The target is copper resistance protein CopC from Hyphomicrobium.

Target sequence: MFRNKAHLIATALVLAASSPALAHEEAKGSHGGHVMEASGHHIEFVPSPTEVTFYLSDEAGKPIPSKDAKAKAFVQDGGKTTPLALTPADPDKLTAKLATPLTPGSKVAVTATMPDGHNLQARYVVP

Starting nanobody, numbered sequentially along the chain: QVQLQESGGGLVQPGGSLRLSCAASGTTDPVIFMGWYRQAPGKERELVASIISDILIKYAESVEGRFTISRDNVKNTLYLQMNSLKPEDTAMYYCRDIESGSWGQGTQVTVSS

Backbone model:
Amino acid sequence: MFRNKAHLIATALVLAASSPALAHEEAKGSHGGHVMEASGHHIEFVPSPTEVTFYLSDEAGKPIPSKDAKAKAFVQDGGKTTPLALTPADPDKLTAKLATPLTPGSKVAVTATMPDGHNLQARYVVP
Amino acid sequence: QVQLQESGGGLVQPGGSLRLSCAASGTTDPVIFMGWYRQAPGKERELVASIISDILIKYAESVEGRFTISRDNVKNTLYLQMNSLKPEDTAMYYCRDIESGSWGQGTQVTVSS
Repeated sequence: MFRNKAHLIATALVLAASSPALAHEEAKGSHGGHVMEASGHHIEFVPSPTEVTFYLSDEAGKPIPSKDAKAKAFVQDGGKTTPLALTPADPDKLTAKLATPLTPGSKVAVTATMPDGHNLQARYVVP
Repeated sequence: QVQLQESGGGLVQPGGSLRLSCAASGTTDPVIFMGWYRQAPGKERELVASIISDILIKYAESVEGRFTISRDNVKNTLYLQMNSLKPEDTAMYYCRDIESGSWGQGTQVTVSS
């Protein structure tokens, strides 16, 4: 049986940051999702029952084209890790269709290599 | 084609430590989803630890707290630090690019008094 030890560290940080806080302390983005900062970029995670969307922007929040990014994503649910089939969607999105909704509490990792050479990575917990 | 080369195995006494390395070559992009597996004689190959980039890590319950998986993105190298080794950790250890399914050749770890 596997355990998610590294995300106990991330979970502890989230729990430490999960004091009764303003709605925006979860780093909500302009699309209502969770925003993570990575290498001077922002990646906003927006799940829905049939699709997940990642929005890419620079540190000022300006949308960044997604079509030239080399990106991968994975969902970790209990002991099972599966890839999300990311497809660029103009102008600033990476999307993956879902056969079934993501389970709340699952962990999602995204990585992207941008055309300028920056490597972006972020993790999320499915709400 | 990703090529994987393990090193760092050897003979060690119980309670000892070893650090395994796995160098990935044949690609300029980081190998994102990697793991260490092991196979003892007469047993099935089992996952020991896996890592997605450096942000999602999992361990087999039998090694939790004793082994640490990590990676060096500059060297494109995966590591397994093995502490508090036990005789039951004796196995051939394999590096794997889990996304592509590629395996390394393996490195032997033997824990014996």

However plausible they seem, all the structures and binding effects here are computed, not measured.

## Step 1: Ile55Pro and Tyr59Ile

In the binder's CDR2, Ile55 lies against target Ala109, Gln121, Ala122 and Arg123, while Tyr59 makes no steady contact. What happens with proline at 55 and isoleucine at 59?

Predicted binding is weaker than for the starting design, which remains the reference, the best design so far. No reliable pose emerges. Proline may distort a backbone lying close to the target, though either mutation could be responsible.

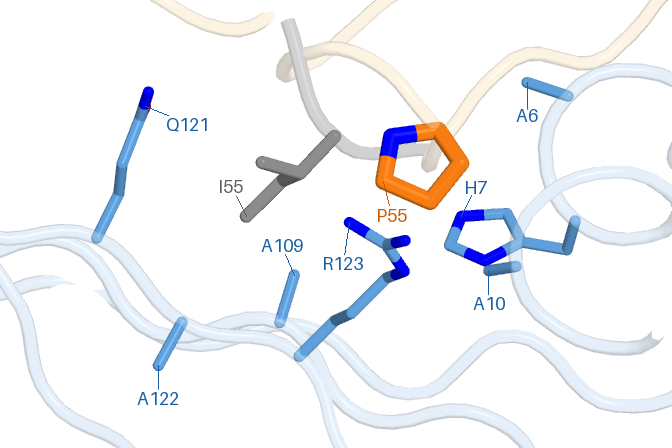
Ile55Pro overlaid on the reference near target Ala109, Gln121 and Arg123, with the old side chain gray, the new orange and target residues blue. Dashes in these pictures mark polar contacts in a single prediction; the description keeps to bonds found in a majority of the models.

## Step 2: Leu56Ile and Ile57Leu

Binder Leu56 rests on target Gln76, Lys107 and Ala109; neighboring Ile57 has no lasting contact. Can the two trade side chains?

The exchange is predicted to destabilize the complex, and the binder's placement becomes uncertain. Isoleucine branches nearer the backbone than leucine, which may fit poorly at 56.

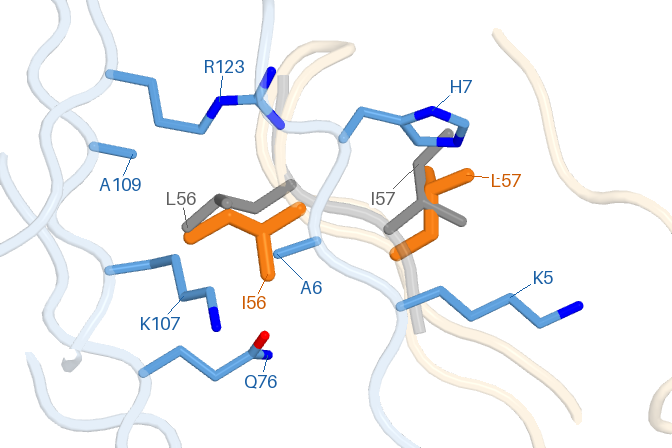
Leu56Ile and Ile57Leu with target Gln76, Lys107 and Ala109.

## Step 3: Tyr59Arg and Glu99Gly

Glu99, in the binder's CDR3, forms a salt bridge with target Lys72. What if it becomes glycine while the noncontacting Tyr59 becomes arginine?

Predicted binding weakens, with no dependable pose. Glycine removes the whole side chain and loosens the loop, so even if it is the cause, lost charge need not be the explanation.

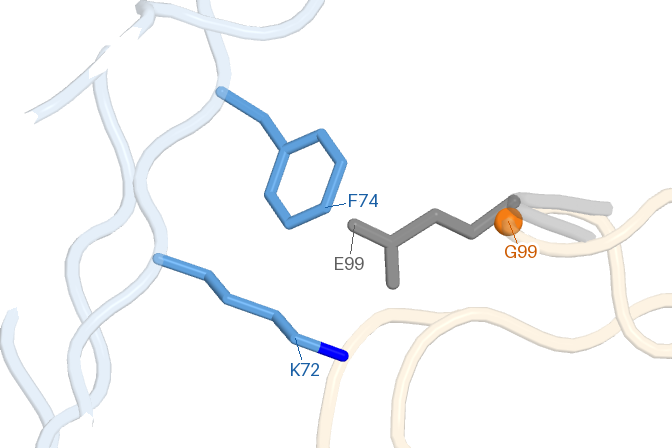
Glu99Gly overlaid on the reference beside target Lys72 and Phe74.

## Step 4: Leu56Val

How does valine alone fare in place of binder Leu56, against target Gln76, Lys107 and Ala109?

This mutation is predicted to destabilize the complex and leaves the pose unresolved. Valine is also hydrophobic but is shorter and branches earlier, so position 56 probably needs reach as well as a nonpolar surface.

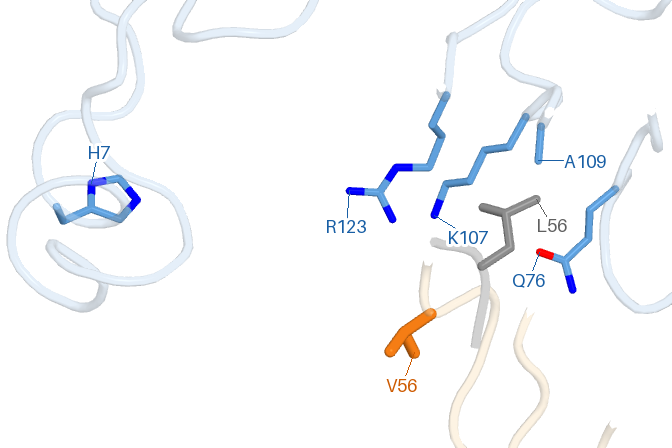
Leu56Val with target Gln76, Lys107 and Ala109.

## Step 5: Ile32Leu and Ser53Gly

Ile32, in the binder's CDR1, touches target Lys72 and Phe74, and binder Ser53 hydrogen-bonds to target Gln121. What do leucine and glycine do here?

Binding is predicted to be weaker, and no clear arrangement is found. Altered packing at 32 or extra flexibility at 53 could account for it.

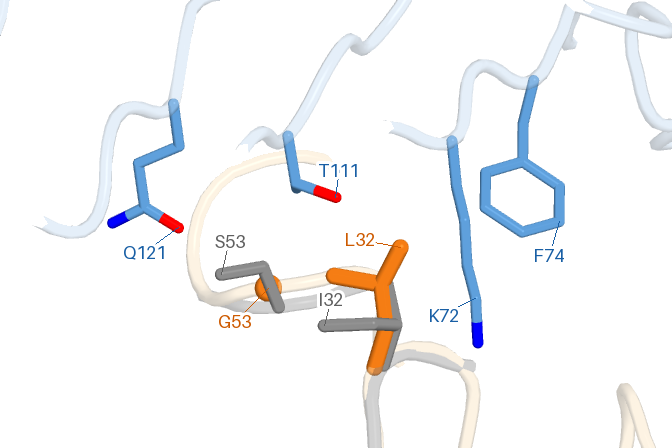
Ile32Leu and Ser53Gly overlaid on the reference near target Lys72, Phe74 and Gln121.

## Step 6: Ser53Leu and Lys58Arg

Binder Ser53 has its hydrogen bond to target Gln121, while binder Lys58 only grazes target Gln76 and Gly79. What comes of leucine at 53 and arginine at 58?

Predicted binding is about the same, so the reference stays. Leu53 packs against target Thr111 and Gln121. Arg58 settles against target Gln76 and Gly79 and hydrogen-bonds to the Gly78 backbone. These gains may offset the lost serine bond and binder Ile55's lost contact with target Ala122.

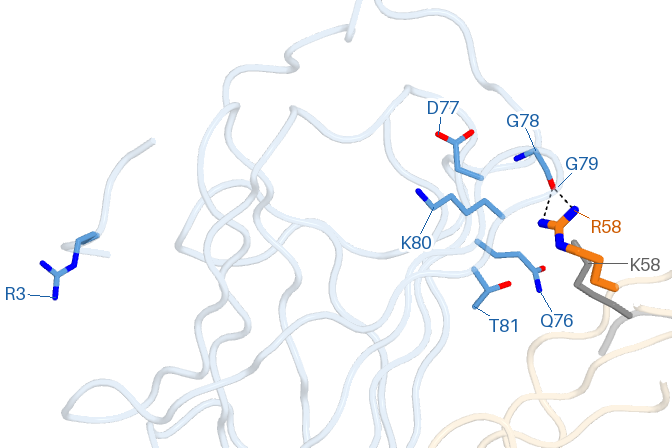
Lys58Arg with target Gln76, Gly78 and Gly79.

## Step 7: Asp54Leu and Ile55Val

Binder Asp54 brushes target Gln121, and binder Ile55 covers the target patch around Ala109 and Ala122. What follows from leucine at 54 and valine at 55?

Together they are predicted to destabilize the complex, which has no trustworthy pose. Valine may cover too little of the patch, or the loop may need a polar residue at 54.

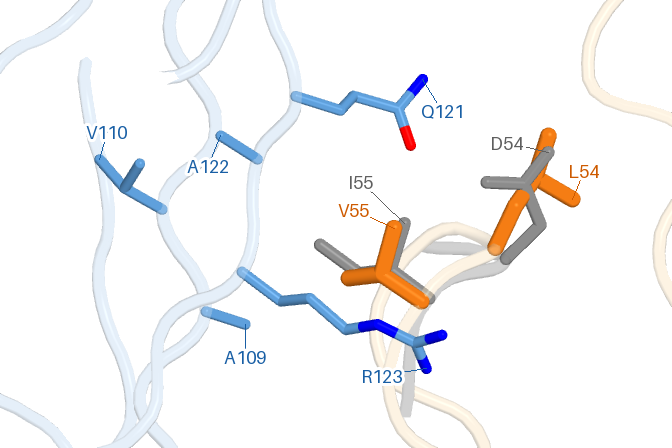
Asp54Leu and Ile55Val with target Ala109, Gln121 and Arg123.

## Step 8: Phe33Asp

Phe33, in the binder's CDR1, leans on target Phe74 and Thr81. How does aspartate compare?

Predicted binding is weaker, and the docking is uncertain. A short, charged side chain probably cannot replace a ring against target Phe74, and burying its charge would cost hydration.

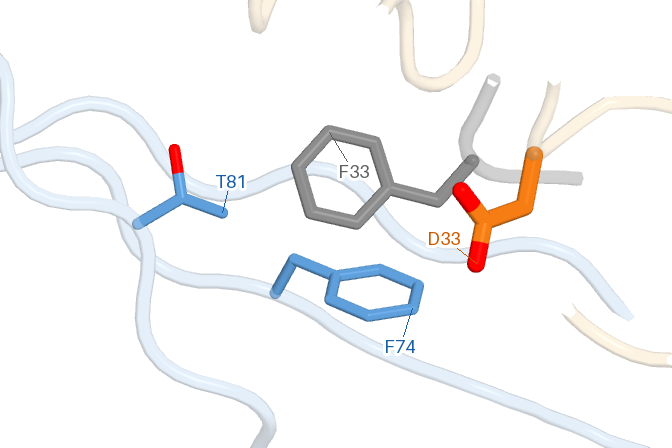
Phe33Asp with target Phe74 and Thr81.

## Step 9: Asp54Leu and Ile55Phe

What if binder Asp54, at the edge of target Gln121, again becomes leucine, while Ile55 presents a phenylalanine to the target's Ala109 patch?

The result is weaker predicted binding without a settled pose. The ring may be too bulky, but Asp54Leu is shared with step 7 and could explain both outcomes.

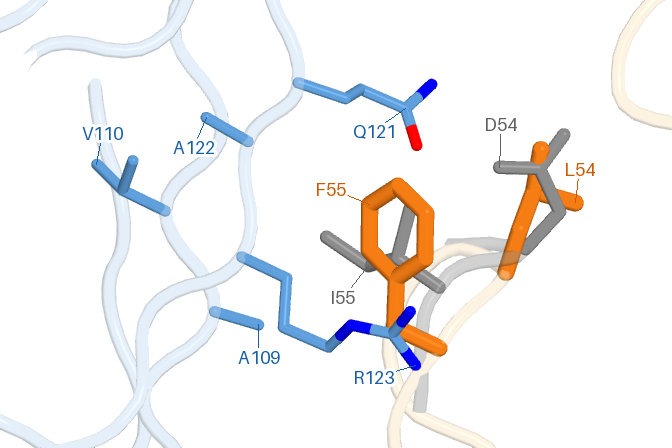
Asp54Leu and Ile55Phe with target Ala109, Gln121 and Arg123.

## Step 10: Ile55Asp and Tyr59Met

Binder Ile55 touches both Ala109 and the positively charged Arg123 of the target. What does aspartate do there, with methionine replacing the noncontacting Tyr59?

The pair is predicted to destabilize the complex, and no pose is convincing. Any attraction to the arginine may not repay the lost nonpolar packing, although Tyr59Met could also contribute.

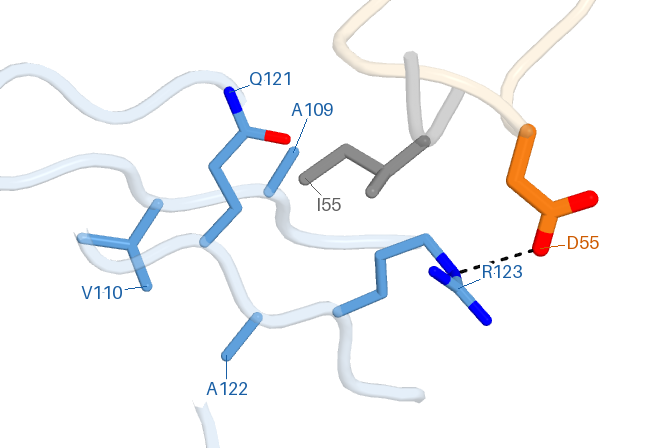
Ile55Asp with target Ala109, Ala122 and Arg123.

## Step 11: Phe33Ile and Leu56Val

Binder Phe33 meets target Phe74 and Thr81, and binder Leu56 meets target Gln76, Lys107 and Ala109. How do isoleucine and valine behave together?

Predicted binding falls below the reference, with the placement unclear. Leu56Val already did this alone, so little is learned about isoleucine at 33.

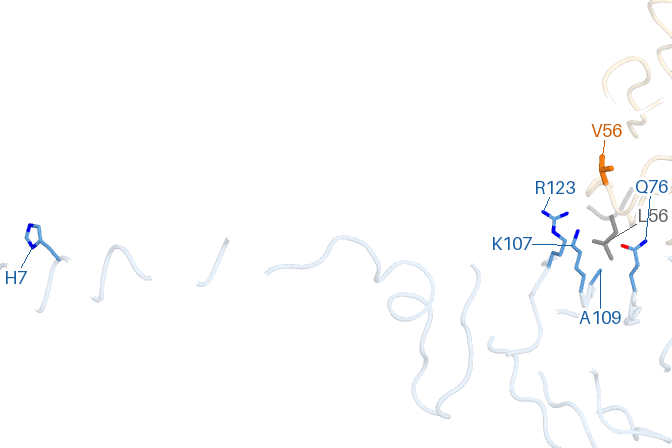
Leu56Val with target Gln76, Lys107 and Ala109.

## Step 12: Ile32Arg and Leu56His

What happens when binder Ile32, on target Lys72 and Phe74, becomes arginine, and binder Leu56, on target Gln76, Lys107 and Ala109, becomes histidine?

These mutations are predicted to destabilize the complex and yield no reliable structure. Arginine may be repelled by target Lys72, and histidine may be too rigid and polar for position 56.

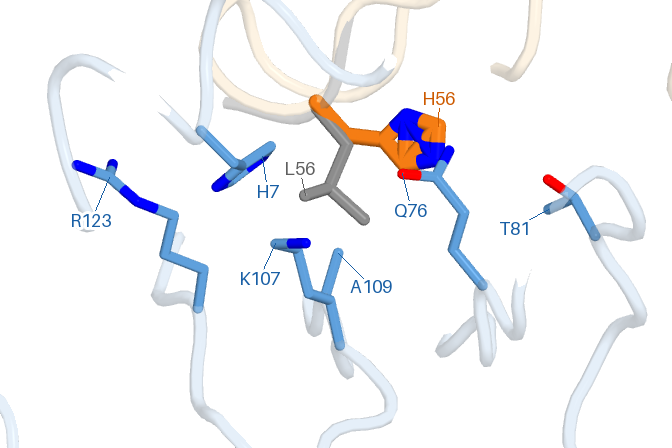
Leu56His overlaid on the reference near target Gln76, Lys107 and Ala109.

## Step 13: Asp29Ile and Ile52Thr

Binder Asp29 scarcely reaches target Lys70, whereas binder Ile52 sits against target Phe74. What is the effect of isoleucine at 29 and threonine at 52?

Predicted binding is weaker and the pose indeterminate. Threonine's hydroxyl may suit the aromatic surface poorly, though losing the negative charge at 29 might also matter.

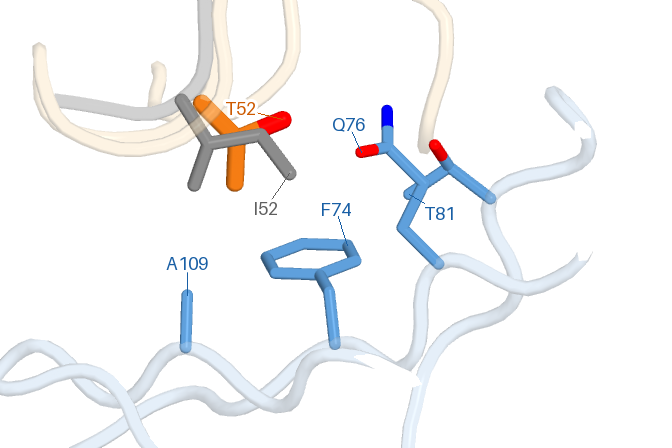
Ile52Thr with target Phe74, Thr81 and Ala109.

## Step 14: Ile57Pro and Lys58Gln

Binder Ile57 makes no steady contact, and Lys58 just skims target Gln76 and Gly79. What do proline and glutamine bring?

Predicted binding is much stronger, and this design becomes the reference. The Pro57 backbone hydrogen-bonds to target Gln76, while Gln58 packs against target Gln76 and Gly79 and hydrogen-bonds to Thr81. Binder Ile52 now also reaches target Thr81 and Ala109, although binder Ile32 leaves target Lys72. Proline may hold the backbone in a useful shape while glutamine supplies a neutral polar partner, but their contributions cannot be separated.

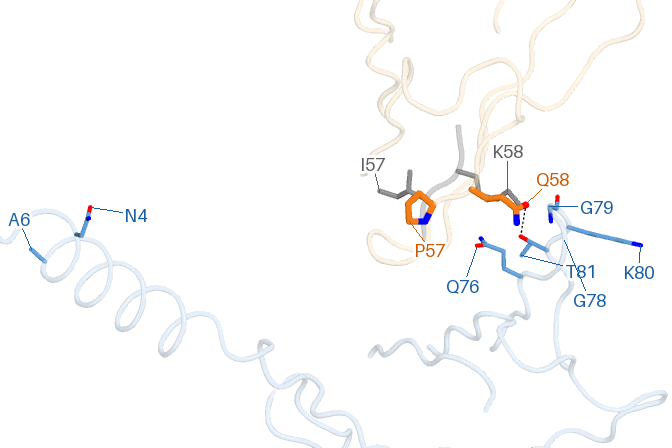
Ile57Pro and Lys58Gln with target Gln76, Gly79 and Thr81.

## Step 15: Ile52Val and Ser53Asp

In the new reference, binder Ile52 touches target Phe74, Thr81 and Ala109, and Ser53 bonds to target Gln121. How do valine and aspartate compare?

Predicted binding is essentially unchanged, and neither mutation is kept. Val52 retains only target Phe74, and Asp53 trades the hydrogen bond for contact with target Thr111. Binder Gln58 lets go of target Gln76 but gains a bond to the Thr81 backbone, so the changes may balance.

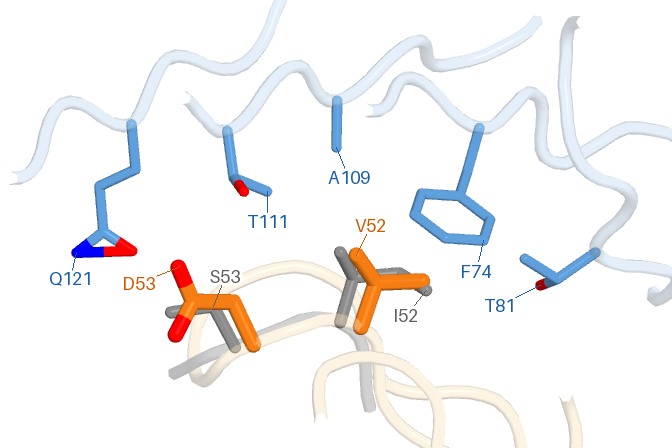
Ile52Val and Ser53Asp with target Phe74, Thr111 and Gln121.

## Step 16: Phe33His and Leu56Met

Binder Phe33 rests on target Phe74 and Thr81, and Leu56 on target Gln76, Lys107 and Ala109. What about histidine at 33 and methionine at 56?

The pair is predicted to stabilize the complex and is carried into the reference. His33 keeps the old ring's partners. Met56 keeps leucine's and adds target Phe74, Val108 and Arg123, while binder Gln58 stops packing against target Gln76. Methionine's long, unbranched chain plausibly reaches where valine, isoleucine and histidine cannot, though His33 may share the credit.

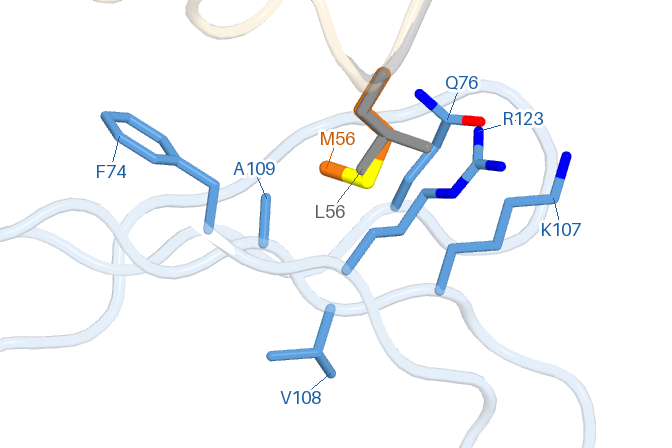
Leu56Met with target Phe74, Gln76, Val108 and Arg123.

## Step 17: Ile52Val

With His33 and Met56 in place, what does valine alone do at binder position 52, where isoleucine touches target Phe74, Thr81 and Ala109?

Predicted binding is stronger, making this the reference. Val52 touches only target Phe74, and binder Glu99 gives up its salt bridge with target Lys72 to pack against Phe74 too. The contacts do not readily explain the gain. Perhaps a smaller, still nonpolar side chain eases crowding around the ring.

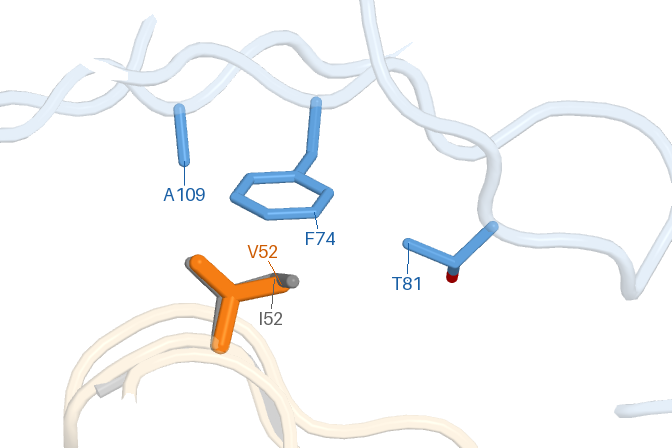
Ile52Val with target Phe74, Thr81 and Ala109, the earlier binder overlaid on the new pose.

## What CopC favors in a binder

The best design overall carries Phe33His, Ile52Val, Leu56Met, Ile57Pro and Lys58Gln. Its predicted binding is far stronger than the starting design's, and its interface is modelled with confidence.

Final sequence: QVQLQESGGGLVQPGGSLRLSCAASGTTDPVIHMGWYRQAPGKERELVASIVSDIMPQYAESVEGRFTISRDNVKNTLYLQMNSLKPEDTAMYYCRDIESGSWGQGTQVTVSS

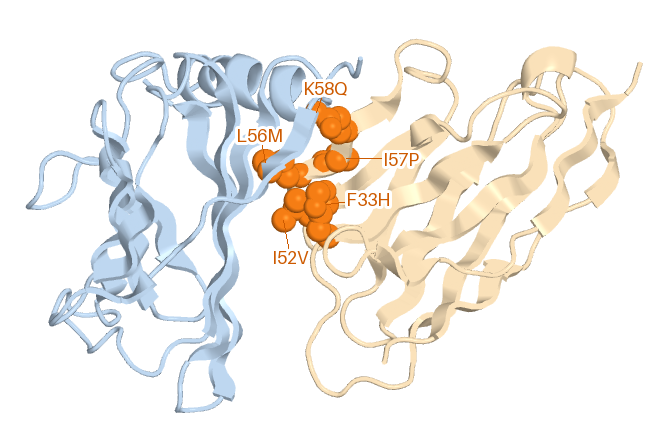
The final complex, with the target pale blue, the binder pale orange and the mutated side chains as orange spheres.

The predictions favor covering the target's strands around Phe74, which meets binder positions 32, 33, 52, 56 and 99. They favor a ring at 33, a small nonpolar residue at 52 and a long, flexible hydrophobic chain at 56. Isoleucine stays at binder positions 32 and 55, the latter covering target Ala109, Gln121 and Ala122, with a backbone bond to Arg123.

Polar contacts complete the modelled interface. Binder Pro57 and Gln58 together engage target Gln76 and the stretch from Gly79 to Thr81. Binder Ser53 and Asp54 bond to target Gln121, although 53 tolerates other side chains, and the salt bridge to target Lys72 appears dispensable.

The clearest things to avoid in the binder are aspartate at 33 and valine at 56, each predicted to weaken binding alone. Replacing Ile32, Asp54, Ile55 or Tyr59 also looks unfavorable, but that evidence comes only from paired mutations.